# Reading side-chain swaps in a minibinder

The starting design is a 73-residue minibinder that lays its strands against a bacterial NADH:ubiquinone oxidoreductase 30kDa subunit domain-containing protein.

Target: MIKIEVSLENVRDKIKEFYKEKEWHFLTLNGVALEDNKVEIQWIFSKYEAMDEVVVFYAKIKYSEIVPSIVDIIPSAIISQREIVDMFGVEVEGSEKGLYLDEDSELRPLSCTVN

Starting binder: GMKYYRSLEALDDNNNVVAYAPIKADSEAEADRLVDEFLAEYRARPDVILINIKIFLPPGKTIPGVIPVRERR

Predicted starting complex, target first:
Amino acid sequence: MIKIEVSLENVRDKIKEFYKEKEWHFLTLNGVALEDNKVEIQWIFSKYEAMDEVVVFYAKIKYSEIVPSIVDIIPSAIISQREIVDMFGVEVEGSEKGLYLDEDSELRPLSCTVN
Amino acid sequence: GMKYYRSLEALDDNNNVVAYAPIKADSEAEADRLVDEFLAEYRARPDVILINIKIFLPPGKTIPGVIPVRERR
Repeated sequence: MIKIEVSLENVRDKIKEFYKEKEWHFLTLNGVALEDNKVEIQWIFSKYEAMDEVVVFYAKIKYSEIVPSIVDIIPSAIISQREIVDMFGVEVEGSEKGLYLDEDSELRPLSCTVN
Repeated sequence: GMKYYRSLEALDDNNNVVAYAPIKADSEAEADRLVDEFLAEYRARPDVILINIKIFLPPGKTIPGVIPVRERR
């Protein structure tokens, strides 16, 4: 596992330079609660041809800071961004609450179609 | 009551999420059963390359899990 420290100001550029959609799978955003009302935000990638090869970009921030969106770079990140808002109480630019809290049916289309 | 949270994504060869299931269950056993149902359904789909499973643990911890289904082409 490789960990790369970033800031909220440079994480988008770092990910743009790193990400090749045929080589790297974006696994998730993750939050790790820290002391002093801080949280470590992690952008986690694994290599498609060697899934145990993991790269983590991380930033230690206050909960009051707004995490930039990477959906324009990696469209599938929208799910993880909404999840981190709901589950960790972090604010992400352009991401709304409600995947888990209000049971929005538009966000569970596969559950509806399985019926 | 305590809730058990999971997140399930099935991905195709182009990084599209072709299936997504947020899970909020009243027991760990029910959460695990719903994960097993998702896996049984989407491992069989030929367009699914990878299934991503996340476990949300309080306070503020996500454990990602990856299940390769088919080789990427």

Binder S7, Y20 and K54 gather around E83 on a target helix, while the binder's third and fourth strands meet the target strand bearing L27, T28 and N30. All structures and binding effects here are computed, not measured. Each candidate makes swaps in the current lead, initially this design, and is compared with it.

## G1S and L11F

Binder G1 has no lasting contact, and strand residue L11 grazes target H25. What do serine and phenylalanine change?

Prediction: The candidate ranks far higher and becomes the lead. F11 rests against target H25 and S76, while S1 only brushes target E106. The ring plausibly fills space better, though neither swap is tested alone.

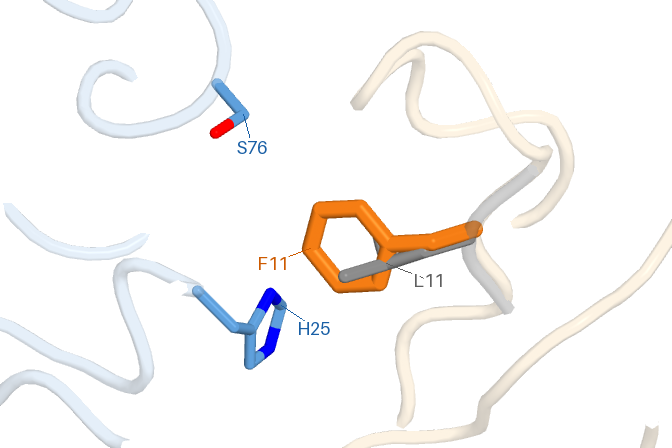
L11F beside target H25 and S76, with the old side chain gray, the new one orange and target residues blue. Each close-up shows one of several predicted models, with close polar atoms joined by dashes; a bond that most other predictions lack is treated as absent in the text.

## Y20I and G65M

Binder Y20, on the second strand, touches target I79 and L99 and hydrogen-bonds to E83. G65 skims target L27. Can isoleucine and methionine serve here?

Prediction: The pair is predicted to destabilize the complex greatly. I20 keeps only I79, and M65 finds no partner. Losing tyrosine's reach and hydroxyl is a likely cause.

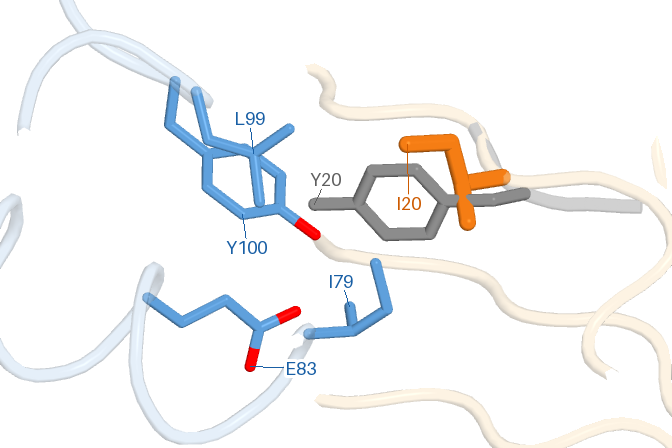
Y20I near target I79, E83 and L99.

## Y20L and K54F

Binder Y20 and third-strand K54 share target E83: the lysine forms a salt bridge there and hydrogen-bonds to target T28 and S80. What if both turn nonpolar?

Prediction: Binding is much less likely, by the model. L20 touches only target I79, and F54 lies against target L27 and T28. Neither can hydrogen-bond, probably leaving E83's charge poorly satisfied.

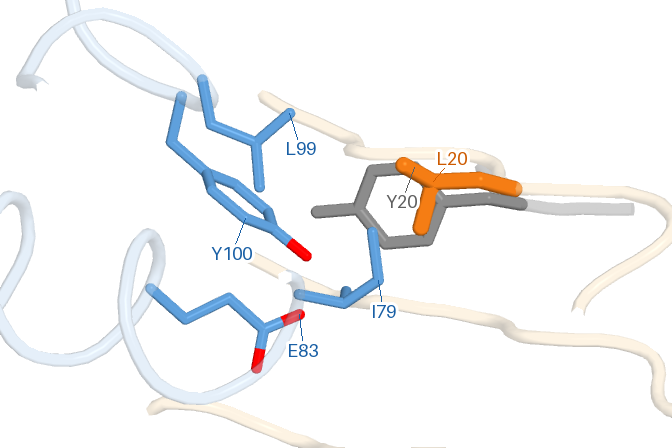
Y20L near target I79, E83 and L99.

## F11Y and N52A

Binder F11 contacts target H25 and S76. Third-strand N52 hydrogen-bonds to H25 and the backbone of target L27. How do an added hydroxyl and a removed amide fare?

Prediction: This candidate ranks lower, and the binder repositions. Y11 keeps only H25, and A52 cannot make the amide's bonds, which may explain the drop.

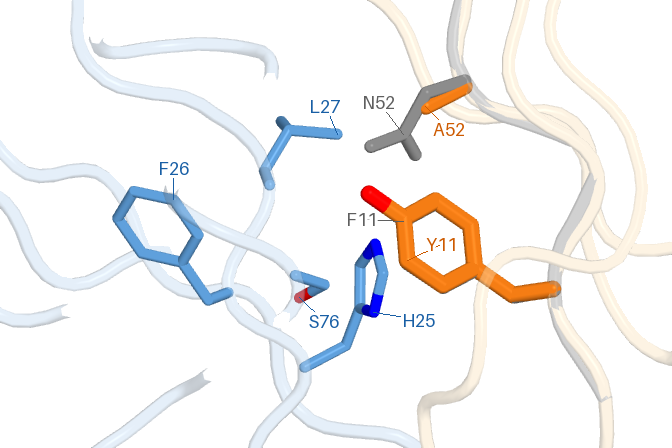
F11Y and N52A near target H25, L27 and S76.

## N15F and P59A

In binder loops, N15 brushes target Y19, Y48 and S76, and P59 leans on target C112. What follows from phenylalanine and alanine?

Prediction: The swaps are predicted to destabilize the complex. F15 gains contact with target E21 and Y48, but A59 makes only glancing contacts, and binder G60 loses its backbone bond to target A33. Proline may help shape that turn.

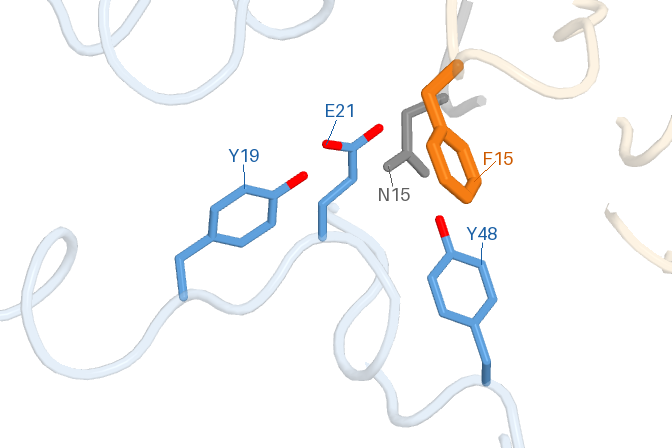
N15F near target Y19, E21 and Y48.

## Y5M and G65P

Binder Y5, on the first strand, lies against target M87, Y100 and P109, while G65 grazes target L27. Do methionine and proline suit these places?

Prediction: The model makes binding less likely. The binder settles differently, with M5 keeping only M87 and P65 making no lasting contact. Reduced coverage or a constrained backbone could be responsible.

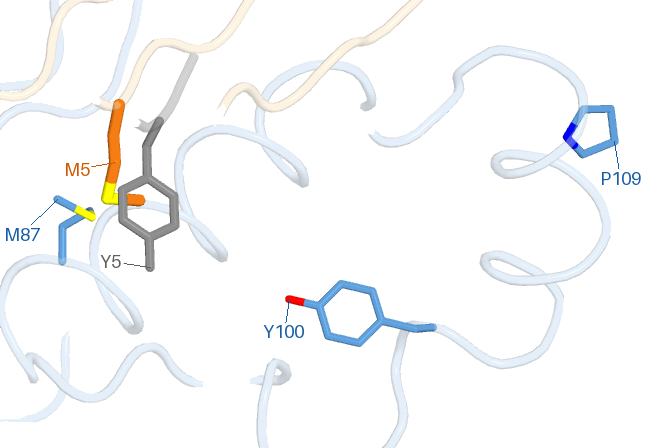
Y5M near target M87, Y100 and P109.

## N52H and K54R

Binder N52 bonds to target H25 and L27, and K54 to target T28, S80 and E83. What happens with larger polar side chains?

Prediction: The candidate ranks lower. H52 preserves asparagine's bonds, but R54 retains only the salt bridge. These nearby side chains may crowd each other.

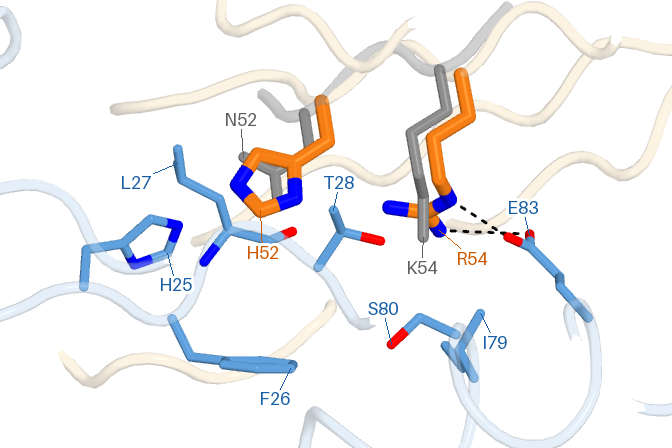
N52H and K54R near target H25, L27, T28, S80 and E83.

## Y5F and P68V

Binder Y5 covers target M87, Y100 and P109, and fourth-strand P68 just reaches target M51. How do phenylalanine and valine compare?

Prediction: A less stable complex is expected. F5 loses P109, V68 meets target T28, and the binder moves, breaking its N52 bond to target H25. Either swap could drive that movement.

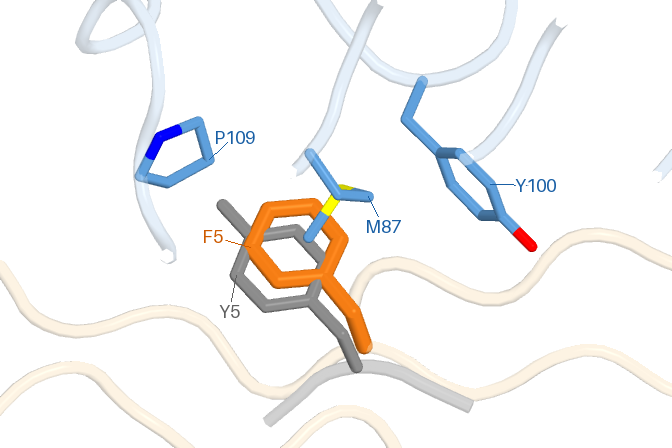
Y5F near target M87, Y100 and P109.

## E9D and R72Q

Binder E9, on the first strand, rests on target I79. Near the tail, R72 touches target Y48 and bonds to the backbone of target K22. What does shortening both do?

Prediction: It ranks lower, in an altered pose. D9 scarcely reaches I79 and Q72 lets go, suggesting that length matters at one or both sites.

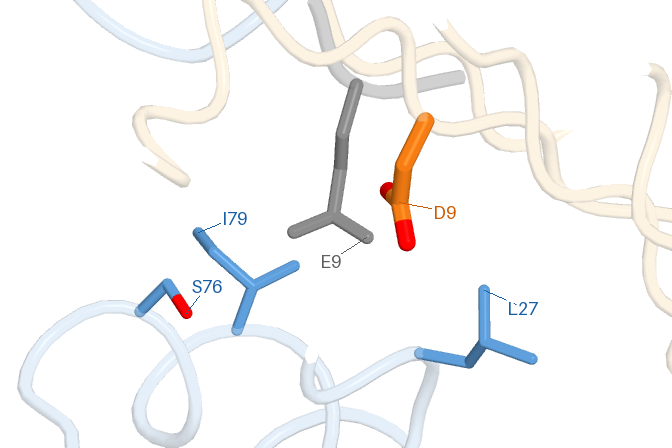
E9D near target L27, S76 and I79.

## E9D and Y20L

Binder E9 and Y20 both touch target I79, and Y20 also reaches target L99 and E83. How do aspartate and leucine behave together?

Prediction: The complex is predicted to be far less stable. L20 keeps only I79, while D9 puts negative charge near E83. Repulsion may compound the lost hydrogen bond.

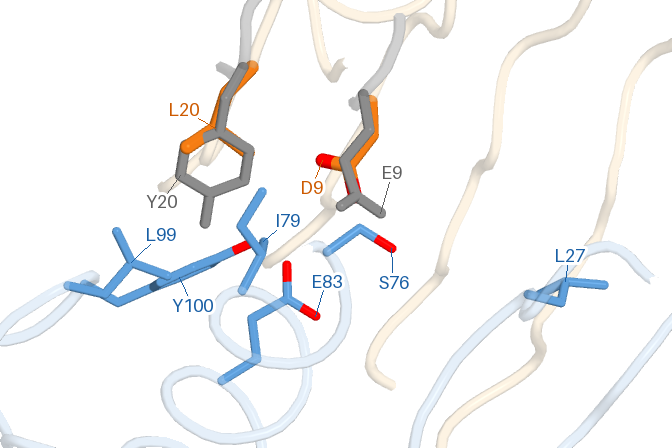
E9D and Y20L near target I79, E83 and L99.

## V17P and N52Y

Binder loop residue V17 touches target I79, while N52 bonds to target H25 and L27. What do rings bring to these positions?

Prediction: Binding becomes less likely, by the model. P17 adds target S76, but Y52 trades hydrogen bonds for contact with target L27 and T28. The binder shifts, and its K54 loses target S80, perhaps because tyrosine is too bulky.

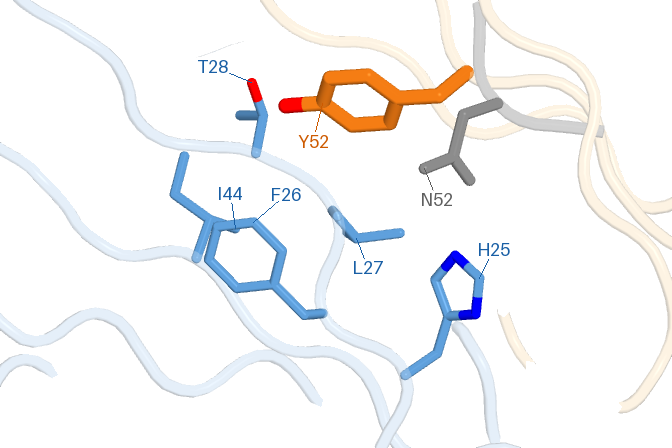
N52Y near target H25, L27 and T28.

## S7N and P59W

Binder S7, on the first strand, hydrogen-bonds to target E83, and P59 sits against target C112. What comes of enlarging both?

Prediction: The result ranks lower. N7 bonds to target E83 and Y100, while W59 only skims target A33 and L110. Binder Y20 loses its E83 bond and K54 its bond to target S80, so the new contacts may displace more useful ones.

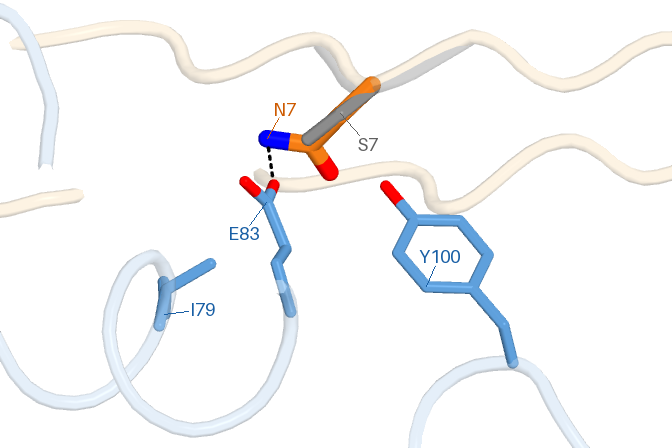
S7N near target I79, E83 and Y100.

## N15D and L34Q

Binder N15 lightly touches target Y19, Y48 and S76, while helix residue L34 has no lasting target contact. What do aspartate and glutamine do?

Prediction: The pair is predicted to stabilize the complex and becomes the lead. D15 hydrogen-bonds to S76, which binder F11 gives up. A carboxylate suits that hydroxyl, although Q34, still off the interface, may contribute indirectly.

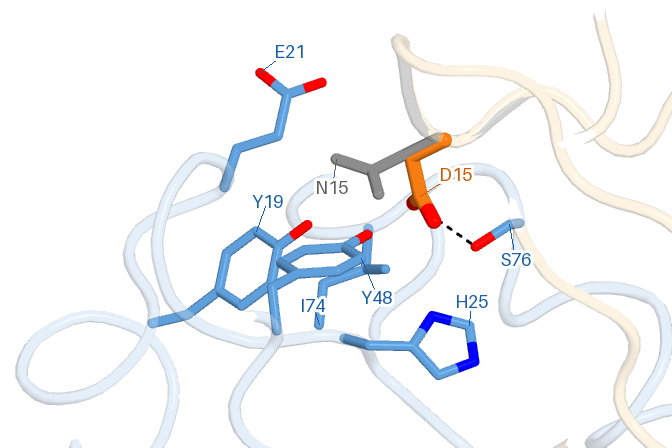
N15D near target Y19, Y48 and S76.

## L50M and P59S

Binder L50, on the third strand, contacts target H25 and Y48, and P59 now grazes target L110 and C112. How do methionine and serine fare?

Prediction: This candidate ranks lower. M50 adds target M51, but S59 loses touch and binder G60 again loses its bond to target A33. A looser turn may outweigh the added packing.

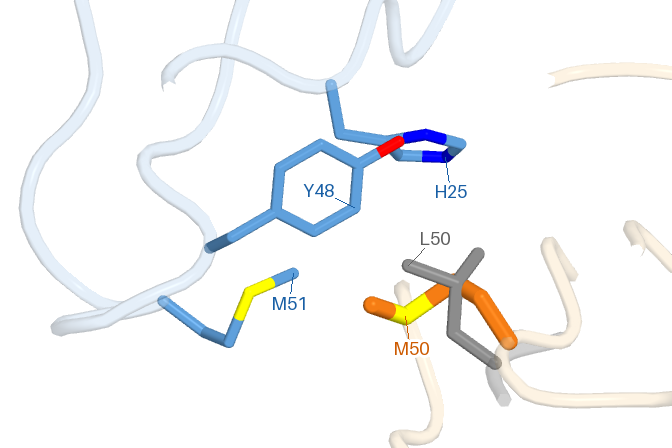
L50M near target H25, Y48 and M51.

## V17I and K54R

Binder V17 touches target I79, and K54 engages target T28, S80 and E83. What happens when each grows but keeps its character?

Prediction: Binding is more likely, by the model, and this becomes the lead. I17 spans target S76 and I79. R54 keeps the salt bridge and T28 bond while lying against S80, and binder T62 gains a backbone bond to target G31. K54R ranked lower alongside N52H, so its value may depend on its neighbors, or I17 may supply the gain.

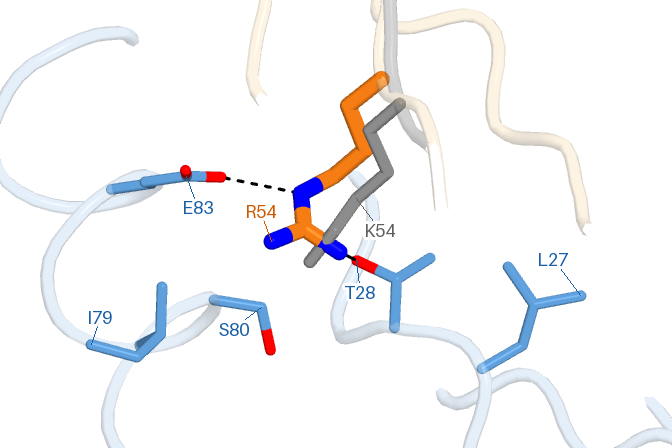
K54R near target T28, S80 and E83.

## I17T and R54H

Binder I17 covers target S76 and I79, and R54 links target T28, S80 and E83. Can threonine and histidine stand in?

Prediction: The candidate ranks far lower. T17 only brushes S76, H54 touches only T28, and binder T62 loses its backbone bonds to target N30 and G31. Histidine, shorter and mostly neutral, probably cannot replace the salt bridge.

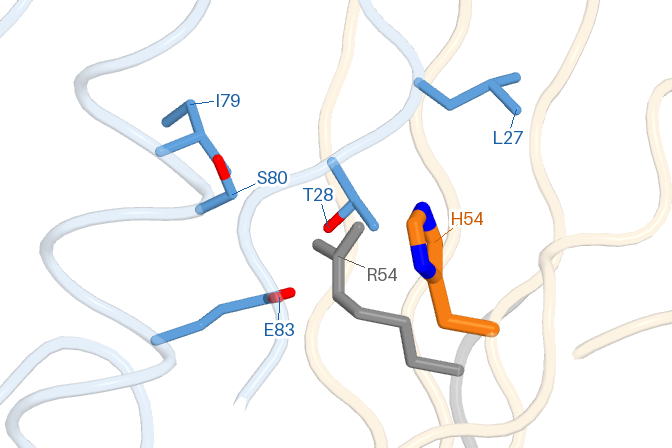
R54H near target T28, S80 and E83.

## What the target wants

The best design carries G1S, L11F, N15D, V17I, L34Q and K54R. It ranks far above the start, with a confidently predicted interface.

Final binder: SMKYYRSLEAFDDNDNIVAYAPIKADSEAEADRQVDEFLAEYRARPDVILINIRIFLPPGKTIPGVIPVRERR

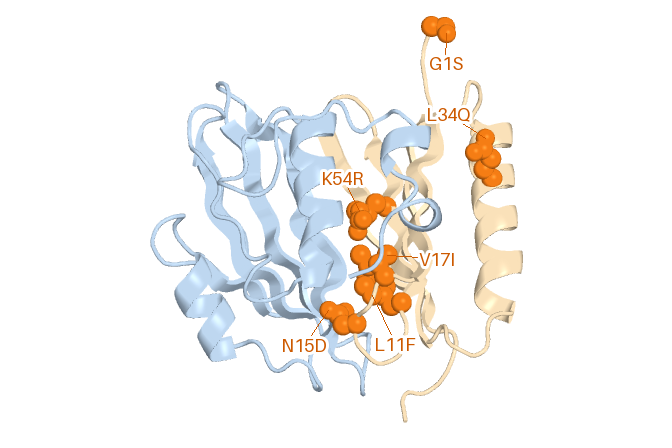
The final complex, with the target pale blue, the binder pale orange and changed side chains as orange spheres.

The predictions favor surrounding target E83 with a small hydrogen-bond donor at binder position 7, tyrosine at 20 and a long, positive side chain at 54. Every candidate that removes that tyrosine or that charge ranks far lower.

Elsewhere on the binder, they favor phenylalanine at 11 and asparagine at 52 against target H25, aspartate at 15 for target S76, and isoleucine at 17 over target I79. Keeping binder Y5 on target M87 is also favored, as is P59, beside the stretch whose backbone bonds to target N30, G31 and A33.

The models disfavor aliphatic residues at binder position 20, neutral ones at 54, aspartate at 9, and extra bulk at 52. Because all swaps come in pairs, these single-position preferences remain inferences.